The target is a CHY-type domain-containing protein: MTDQSDGDGRGDTTDDHALDVPLRGVEVDPETRCRHYRTDRDVVAIALPCCETFYPCIECHEVLADHETSRWPQARFDERAVLCGRCGARLSITAYLDCDHRCPECDGAFNPGCQHHWDRYFAVE

The starting minibinder is: RRRRHMTYLERLNQVRRAANDVWDFLDEAKRRGPGSPRARELRQKAIDELEETAEDQPEYRRILRRIANELRNEGTPLKDIRALVDRLDKLVY

Here is the predicted structure of the unmutated complex.
């Protein structure tokens, strides 16, 4: 718990107003990587509609929360539920799904492998 | 015996890093062309990482080596390399 960057999700009261919602995760780093996904491109955290808390991955939610995940319905894809851990931008779900795995604000690379888990976060069918 | 979970997660992250090196090449190749100086560096870096990972990871060795071989063949269309690395991601992500 006593990490340095505070990986506590709201620990960046640092100025850029990037995070005004809670972020939770296991061994979270300053760019929102977690114990489960720690490559350079693993810099996306996603808020879940069941609790509207940002998590780096579903496994972090499974470890920390006492309830099951739920998915964002398509009617709510304009919600700014995606966080770029590199620059702090909050993207709408639509913008994230359309970004070709790069942050539209900072041009930082995301991990394309995340697309294989999109259906766990978003009702994309 | 040992907990498979601890070894399994470490293996996944190693393979994901190798896949990321392939994606770094593909991104640069799209932006500047596969023959640009930076794309050539990233191609070789991806090849080296894929081979190192294949030596360490018997479970993923065949697909890792397949991707490295396709990267060595500069005539392979980028979309074919992309399809292979997408399959690799599906196995480990």
């Amino acid at each position: 718990m006593t990490d340095q960057s505070d990986g506590d999700g709201r620990g960046d009261t640092t100025d850029d107003h990037a995070l005004d919602v809670p972020l939770r995760g296991v061994e979270v780093d300053p760019e929102t990587r977690c114990r489960h996904y720690r490559t350079d491109r693993d810099v996306v955290a996603i808020a879940l509609p069941c609790c509207e808390t940002f998590y780096p991955c579903i496994e972090c939610h499974e470890v920390l929360a006492d309830h099951e995940t739920s998915r964002w319905p398509q009617a709510r894809f304009d919600e700014r539920a995606v966080l770029c851990g590199r620059c702090g931008a909050r993207l709408s779900i639509t913008a994230y799904l359309d970004c070709d795995h790069r942050c539209p604000e900072c041009d930082g690379a995301f991990n394309p492998g995340c697309q294989h888990h999109w259906d766990r976060y978003f009702a994309v069918e | 015996r040992r907990r498979r979970h601890m070894t399994y997660l470490e293996r996944l992250n190693q393979v994901r890093r190798a896949a990321n090196d392939v994606w770094d090449f593909l991104d640069e190749a799209k932006r500047r062309g596969p023959g640009s100086p930076r794309a050539r560096e990233l191609r070789q870096k991806a090849i080296d990482e894929l081979e190192e990972t294949a030596e360490d990871q018997p479970e993923y060795r065949r697909i890792l080596r397949r991707i490295a071989n396709e990267l060595r063949n500069e005539g392979t269309p980028l979309k074919d390399i992309r399809a292979l690395v997408d399959r690799l991601d599906k196995l480990v992500y």

All structures and binding effects described here are computed predictions, not measurements.

The first candidate carries L9Q and W23L in binder helix 1. In the parent, Leu9 rests against target Arg35 and His36, and Trp23 against target Pro112. The candidate ranks worse. Gln9 keeps only His36, while Leu23 touches target Arg41 and Pro112. Elsewhere, binder Arg31 loses its salt bridge to target Asp107, and binder Asp89 its hydrogen bond to target Gly113. Reduced nonpolar surface may loosen the fit.

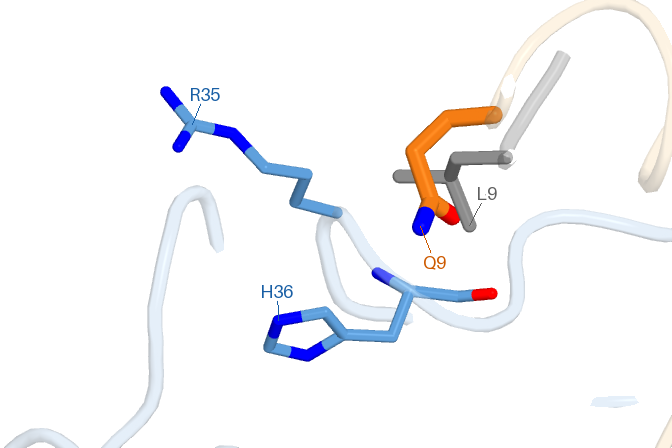
L9Q near target Arg35 and His36, with the old side chain gray, the new one orange and target residues blue. Here and below, any dashes link polar atoms that lie close in one sampled model; the text follows the consensus of the predictions, so the two can differ.

The next candidate pairs D27S with Y93I. Asp27 forms salt bridges with target Arg41 and Arg102. Tyr93, the binder's terminal residue, lies against target Tyr37, Asn111 and Gly113, and hydrogen-bonds to Asp42 and, through its backbone, His117. Binding is predicted to be weaker. Ser27 only grazes Arg41; Ile93 makes backbone bonds to Tyr37 and His117 but gives up Asp42 and Asn111. Lost charge pairing and lost polar contacts could both contribute.

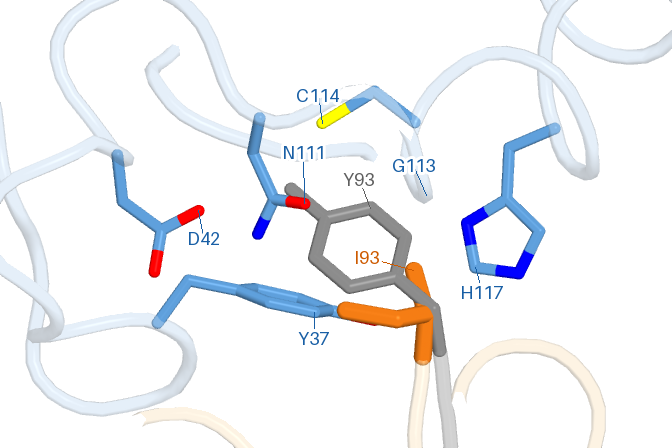
Y93I among target Tyr37, Asp42, Asn111, Gly113 and His117.

D24N and Y93S change the same tyrosine and a helix 1 aspartate that pairs with target Arg41. This candidate ranks worse than the parent. Asn24 reduces the salt bridge to a hydrogen bond, Ser93 touches only target His117, and binder Asn20 loses its hydrogen bond to target Thr39. A neutral amide probably holds arginine less well than a carboxylate, though the mutations cannot be separated.

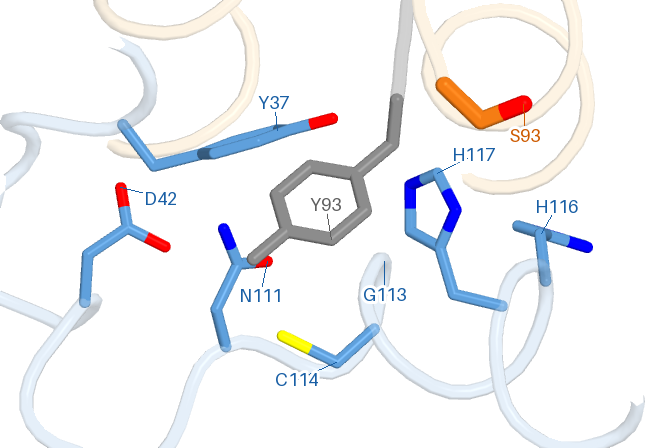
Y93S with target Tyr37, Asp42, Asn111 and His117.

In helix 4, D89S and K90Y replace an aspartate bonded to the backbone of target Gly113 and a lysine lying along target His116. Predicted binding is about unchanged, and the parent stays. Ser89 merely brushes these target residues, while Tyr90 maintains the His116 contact. The Gly113 bond seems dispensable, and a ring can apparently stand in for lysine's hydrocarbon stem.

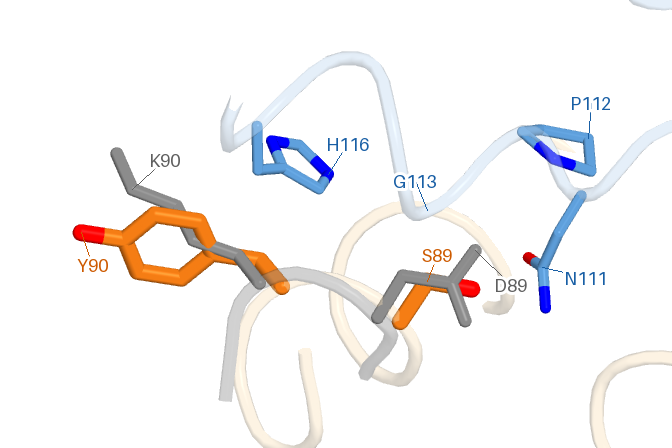
D89S and K90Y beside target Asn111, Pro112, Gly113 and His116.

N20G comes with D89F. Asn20 hydrogen-bonds to target Thr39 and leans on Arg41, while Asp89 sits at target Gly113. The pair is predicted to bind more weakly. Gly20 makes a backbone bond to Arg41, Phe89 covers target Pro112 and Gly113, and binder Asp27 loses its bridge to Arg41. Glycine forfeits the Thr39 bond and may destabilize the helix, costs the added ring apparently does not repay.

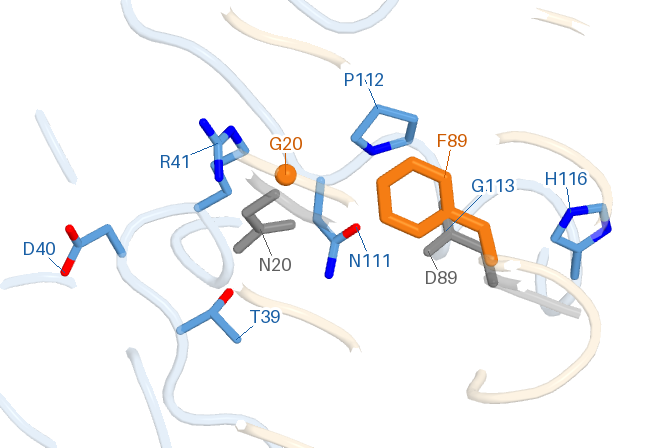
D89F and N20G with target Thr39, Arg41, Pro112 and Gly113.

Another candidate combines R16H and D24F. Arg16 bonds to the backbone of target His36 and rests on Tyr37; Asp24 pairs with target Arg41. It ranks far worse, and no reliable binding arrangement emerges. Contacts therefore cannot explain the result, although histidine lacks arginine's reach and phenylalanine cannot form a salt bridge.

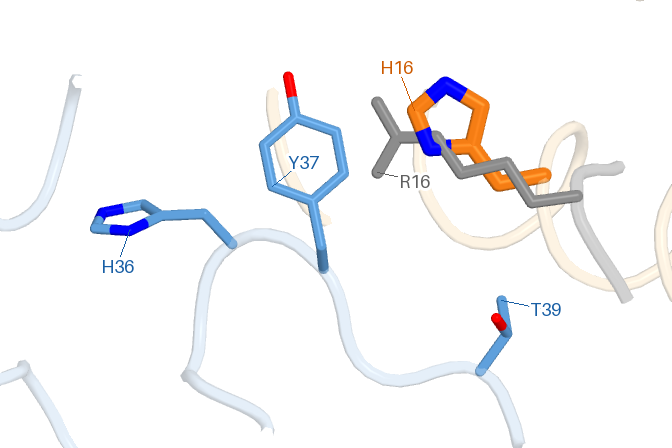
R16H near target His36, Tyr37 and Thr39.

D27N and Y93H alter the aspartate bridging target Arg41 and Arg102 and the tyrosine bonded to target Asp42. Predicted binding is far weaker. Asn27 has no lasting contact. His93 still lies against target Tyr37, Gly113 and His117, but engages neither Asp42 nor Asn111. Since asparagine nearly matches aspartate in shape, its disengagement suggests that charge matters at position 27.

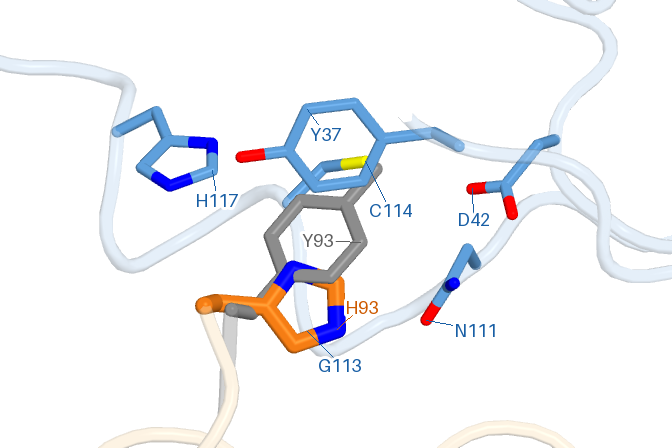
Y93H among target Tyr37, Asp42, Gly113 and His117.

K79E changes a helix 4 lysine with no stable target partner, while D89A changes the aspartate at target Gly113. The candidate ranks about level with the parent and is not carried forward. Glu79 also finds no partner, and Ala89 just skims target Gly113 and His116. Again, the carboxylate at position 89 appears to add little.

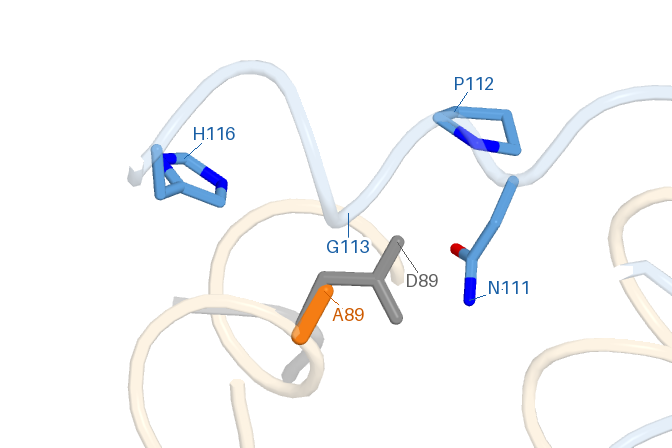
D89A beside target Asn111, Pro112, Gly113 and His116.

N20E and D27Q replace the asparagine bonded to target Thr39 and the aspartate paired with target Arg41 and Arg102. The result ranks far worse. Its placement on the target is too uncertain to assign contacts. Both side chains lengthen and the negative charge moves along the helix, which may spoil the match to the arginines.

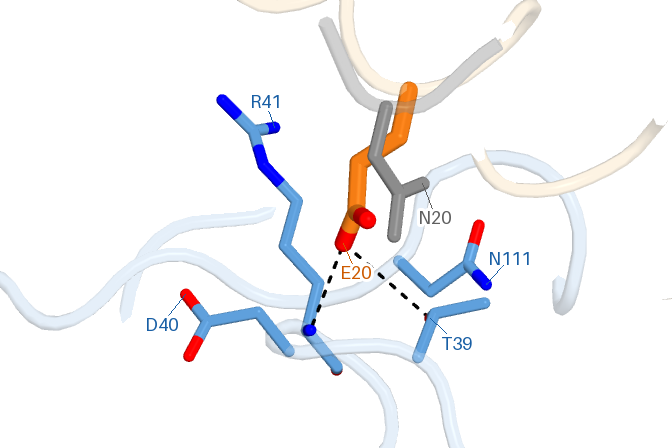
N20E with target Thr39, Asp40, Arg41 and Asn111.

With D89E and Y93M, both mutations fall on residues touching target Gly113. This candidate is predicted to bind far more weakly, and yields no dependable model of the complex. Methionine cannot reproduce tyrosine's side-chain hydrogen bond, and glutamate may fit poorly, but both explanations are conjecture.

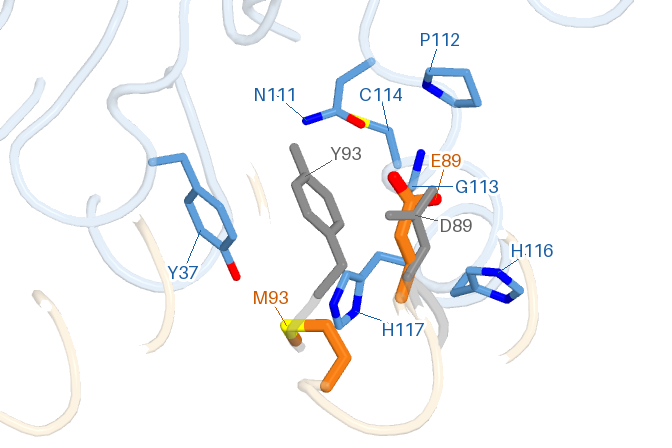
Y93M and D89E laid onto the parent's pose, near target Tyr37, Asn111, Gly113 and His117.

N20D and Y93A change the binder's links to target Thr39 and Asp42, respectively. The ranking is far worse, with no trustworthy pose to inspect. Alanine offers little surface and no polar group, while a new negative charge at position 20 might be unwelcome near target Asp40.

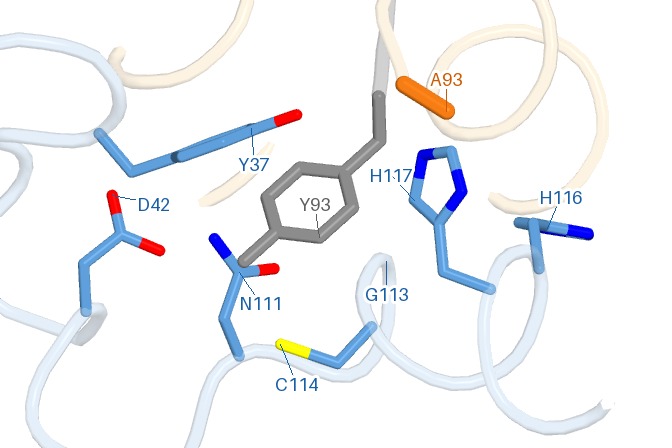
Y93A laid onto the parent's pose, with target Tyr37, Asp42, Asn111 and His117.

V22T in helix 1 and G75Q in a loop affect residues without persistent target contacts. Predicted binding stays much the same, so the parent is retained. Neither new side chain engages the target, which probably explains the tolerance.

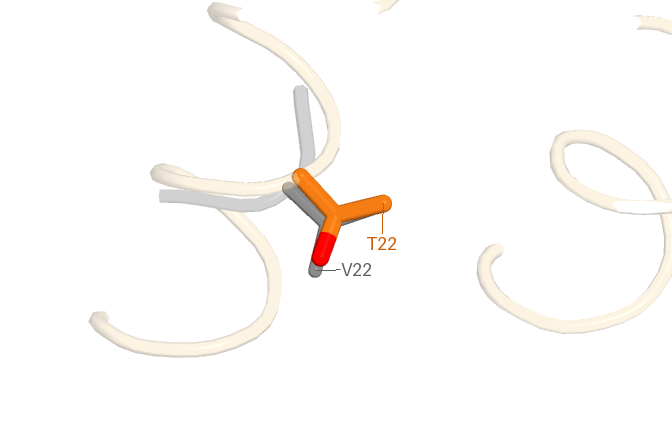
V22T, with no target residue close enough to be drawn.

N13S accompanies D24W. Asn13 lightly touches the target loop from Arg35 to Thr39, and Asp24 pairs with target Arg41. Far weaker binding is predicted. The binder shifts, leaving Ser13 without a partner and Trp24 against Arg41. Binder Arg17 loses its contact with Thr39, Asn20 its bond to that threonine, and Asp27 its bridge to target Arg102. A bulky ring in place of a carboxylate plausibly displaces the helix.

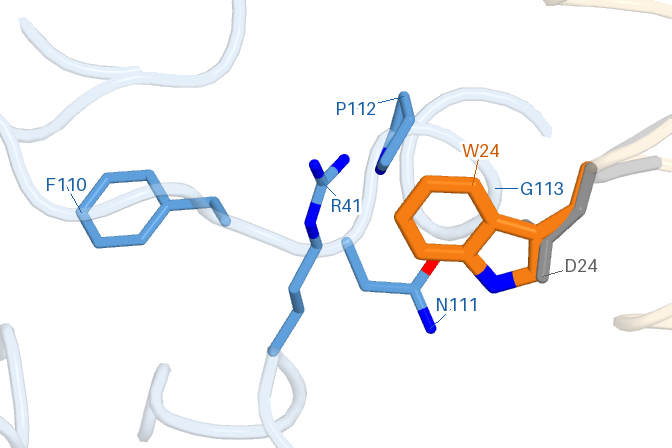
D24W with the old binder laid onto the new pose, near target Arg41, Phe110, Asn111 and Pro112.

L9F and R16K replace the leucine against target Arg35 and His36 and the arginine bonded to the His36 backbone. The candidate ranks worse. Phe9 touches only His36, and Lys16 keeps target Tyr37 but loses the hydrogen bond. Positive charge alone may not substitute for the reach and geometry of arginine's guanidinium group.

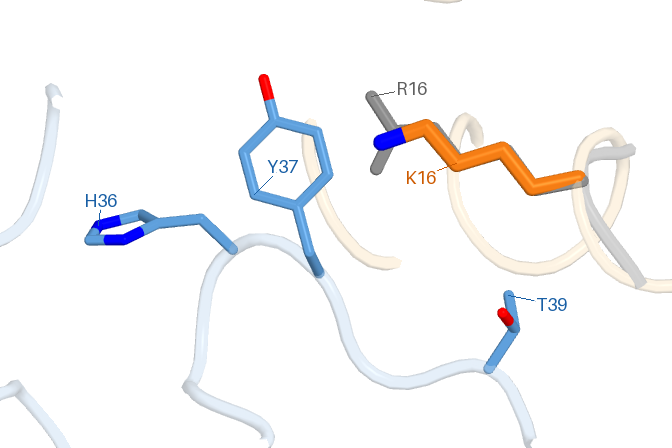
R16K near target His36, Tyr37 and Thr39.

D48R and D89N change a helix 2 aspartate with no regular target contact and the aspartate bonded to target Gly113. This candidate is predicted to bind more tightly and becomes the parent. Arg48 stays off the interface, and Asn89 rests against Gly113 without the hydrogen bond. These contacts do not explain the gain; a more positive binder may suit a target that is acidic overall.

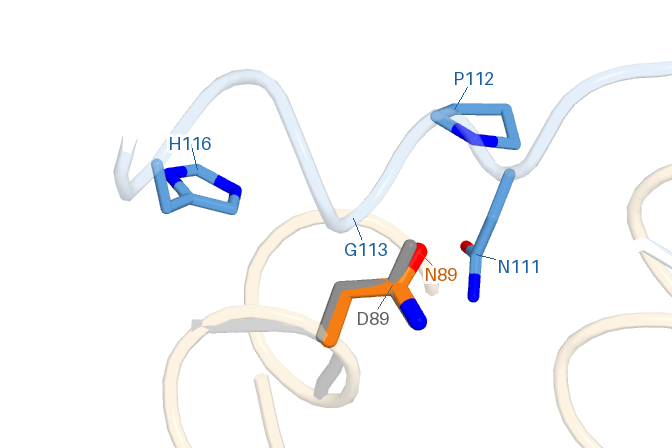
D89N beside target Asn111, Pro112, Gly113 and His116.

On this parent come D80T and Y93N. Asp80, in helix 4, has no settled target contact, and Tyr93 now rests only on target Tyr37. The candidate ranks better, and both mutations are kept. Thr80 remains unengaged. Asn93 hydrogen-bonds to target Asn111, touches Tyr37 and Gly113, and bonds through its backbone to Tyr37 and His117. A compact amide seems to suit this polar site, although removing a negative charge at position 80 may also help.

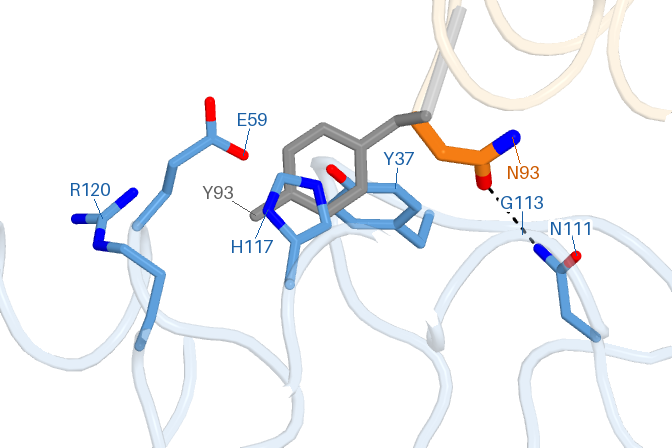
Y93N among target Tyr37, Asn111, Gly113 and His117.

The best design carries D48R, D80T, D89N and Y93N, and ranks far better than the start: RRRRHMTYLERLNQVRRAANDVWDFLDEAKRRGPGSPRARELRQKAIRELEETAEDQPEYRRILRRIANELRNEGTPLKTIRALVDRLNKLVN

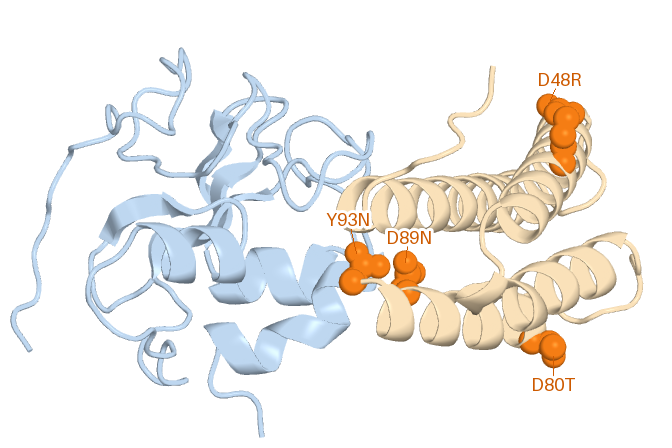
The whole final complex, with the target pale blue, the binder pale orange and side chains that differ from the start as orange spheres.

The predictions favor a binder whose helix 1 presents carboxylates to the target's arginines: Asp24 to Arg41, and Asp27 to Arg41 and Arg102. Along that helix, they favor an asparagine at 20 for target Thr39, an arginine at 16 for the target His36 backbone, and the nonpolar surfaces of Leu9 and Trp23 against target Arg35, His36 and Pro112. Every candidate altering these positions ranks worse, so neutral or bulky replacements for the aspartates, and glycine or acids at 20, are best avoided. In the final model, binder Lys30 and Arg82 also pair with target Asp100, and binder Arg31 with target Asp107.

At the binder's other end, Asp86 and Lys90 meet the target's Gln115 and His116 region. The predictions favor a small or modest neutral residue at 89 over phenylalanine or glutamate, and an asparagine at 93 that can reach target Asn111; candidates with isoleucine, serine, histidine, methionine or alanine there rank below their tyrosine parent. Fewer acidic residues outside the interface may also help. Because all mutations come in pairs, each preference for a single position remains an inference.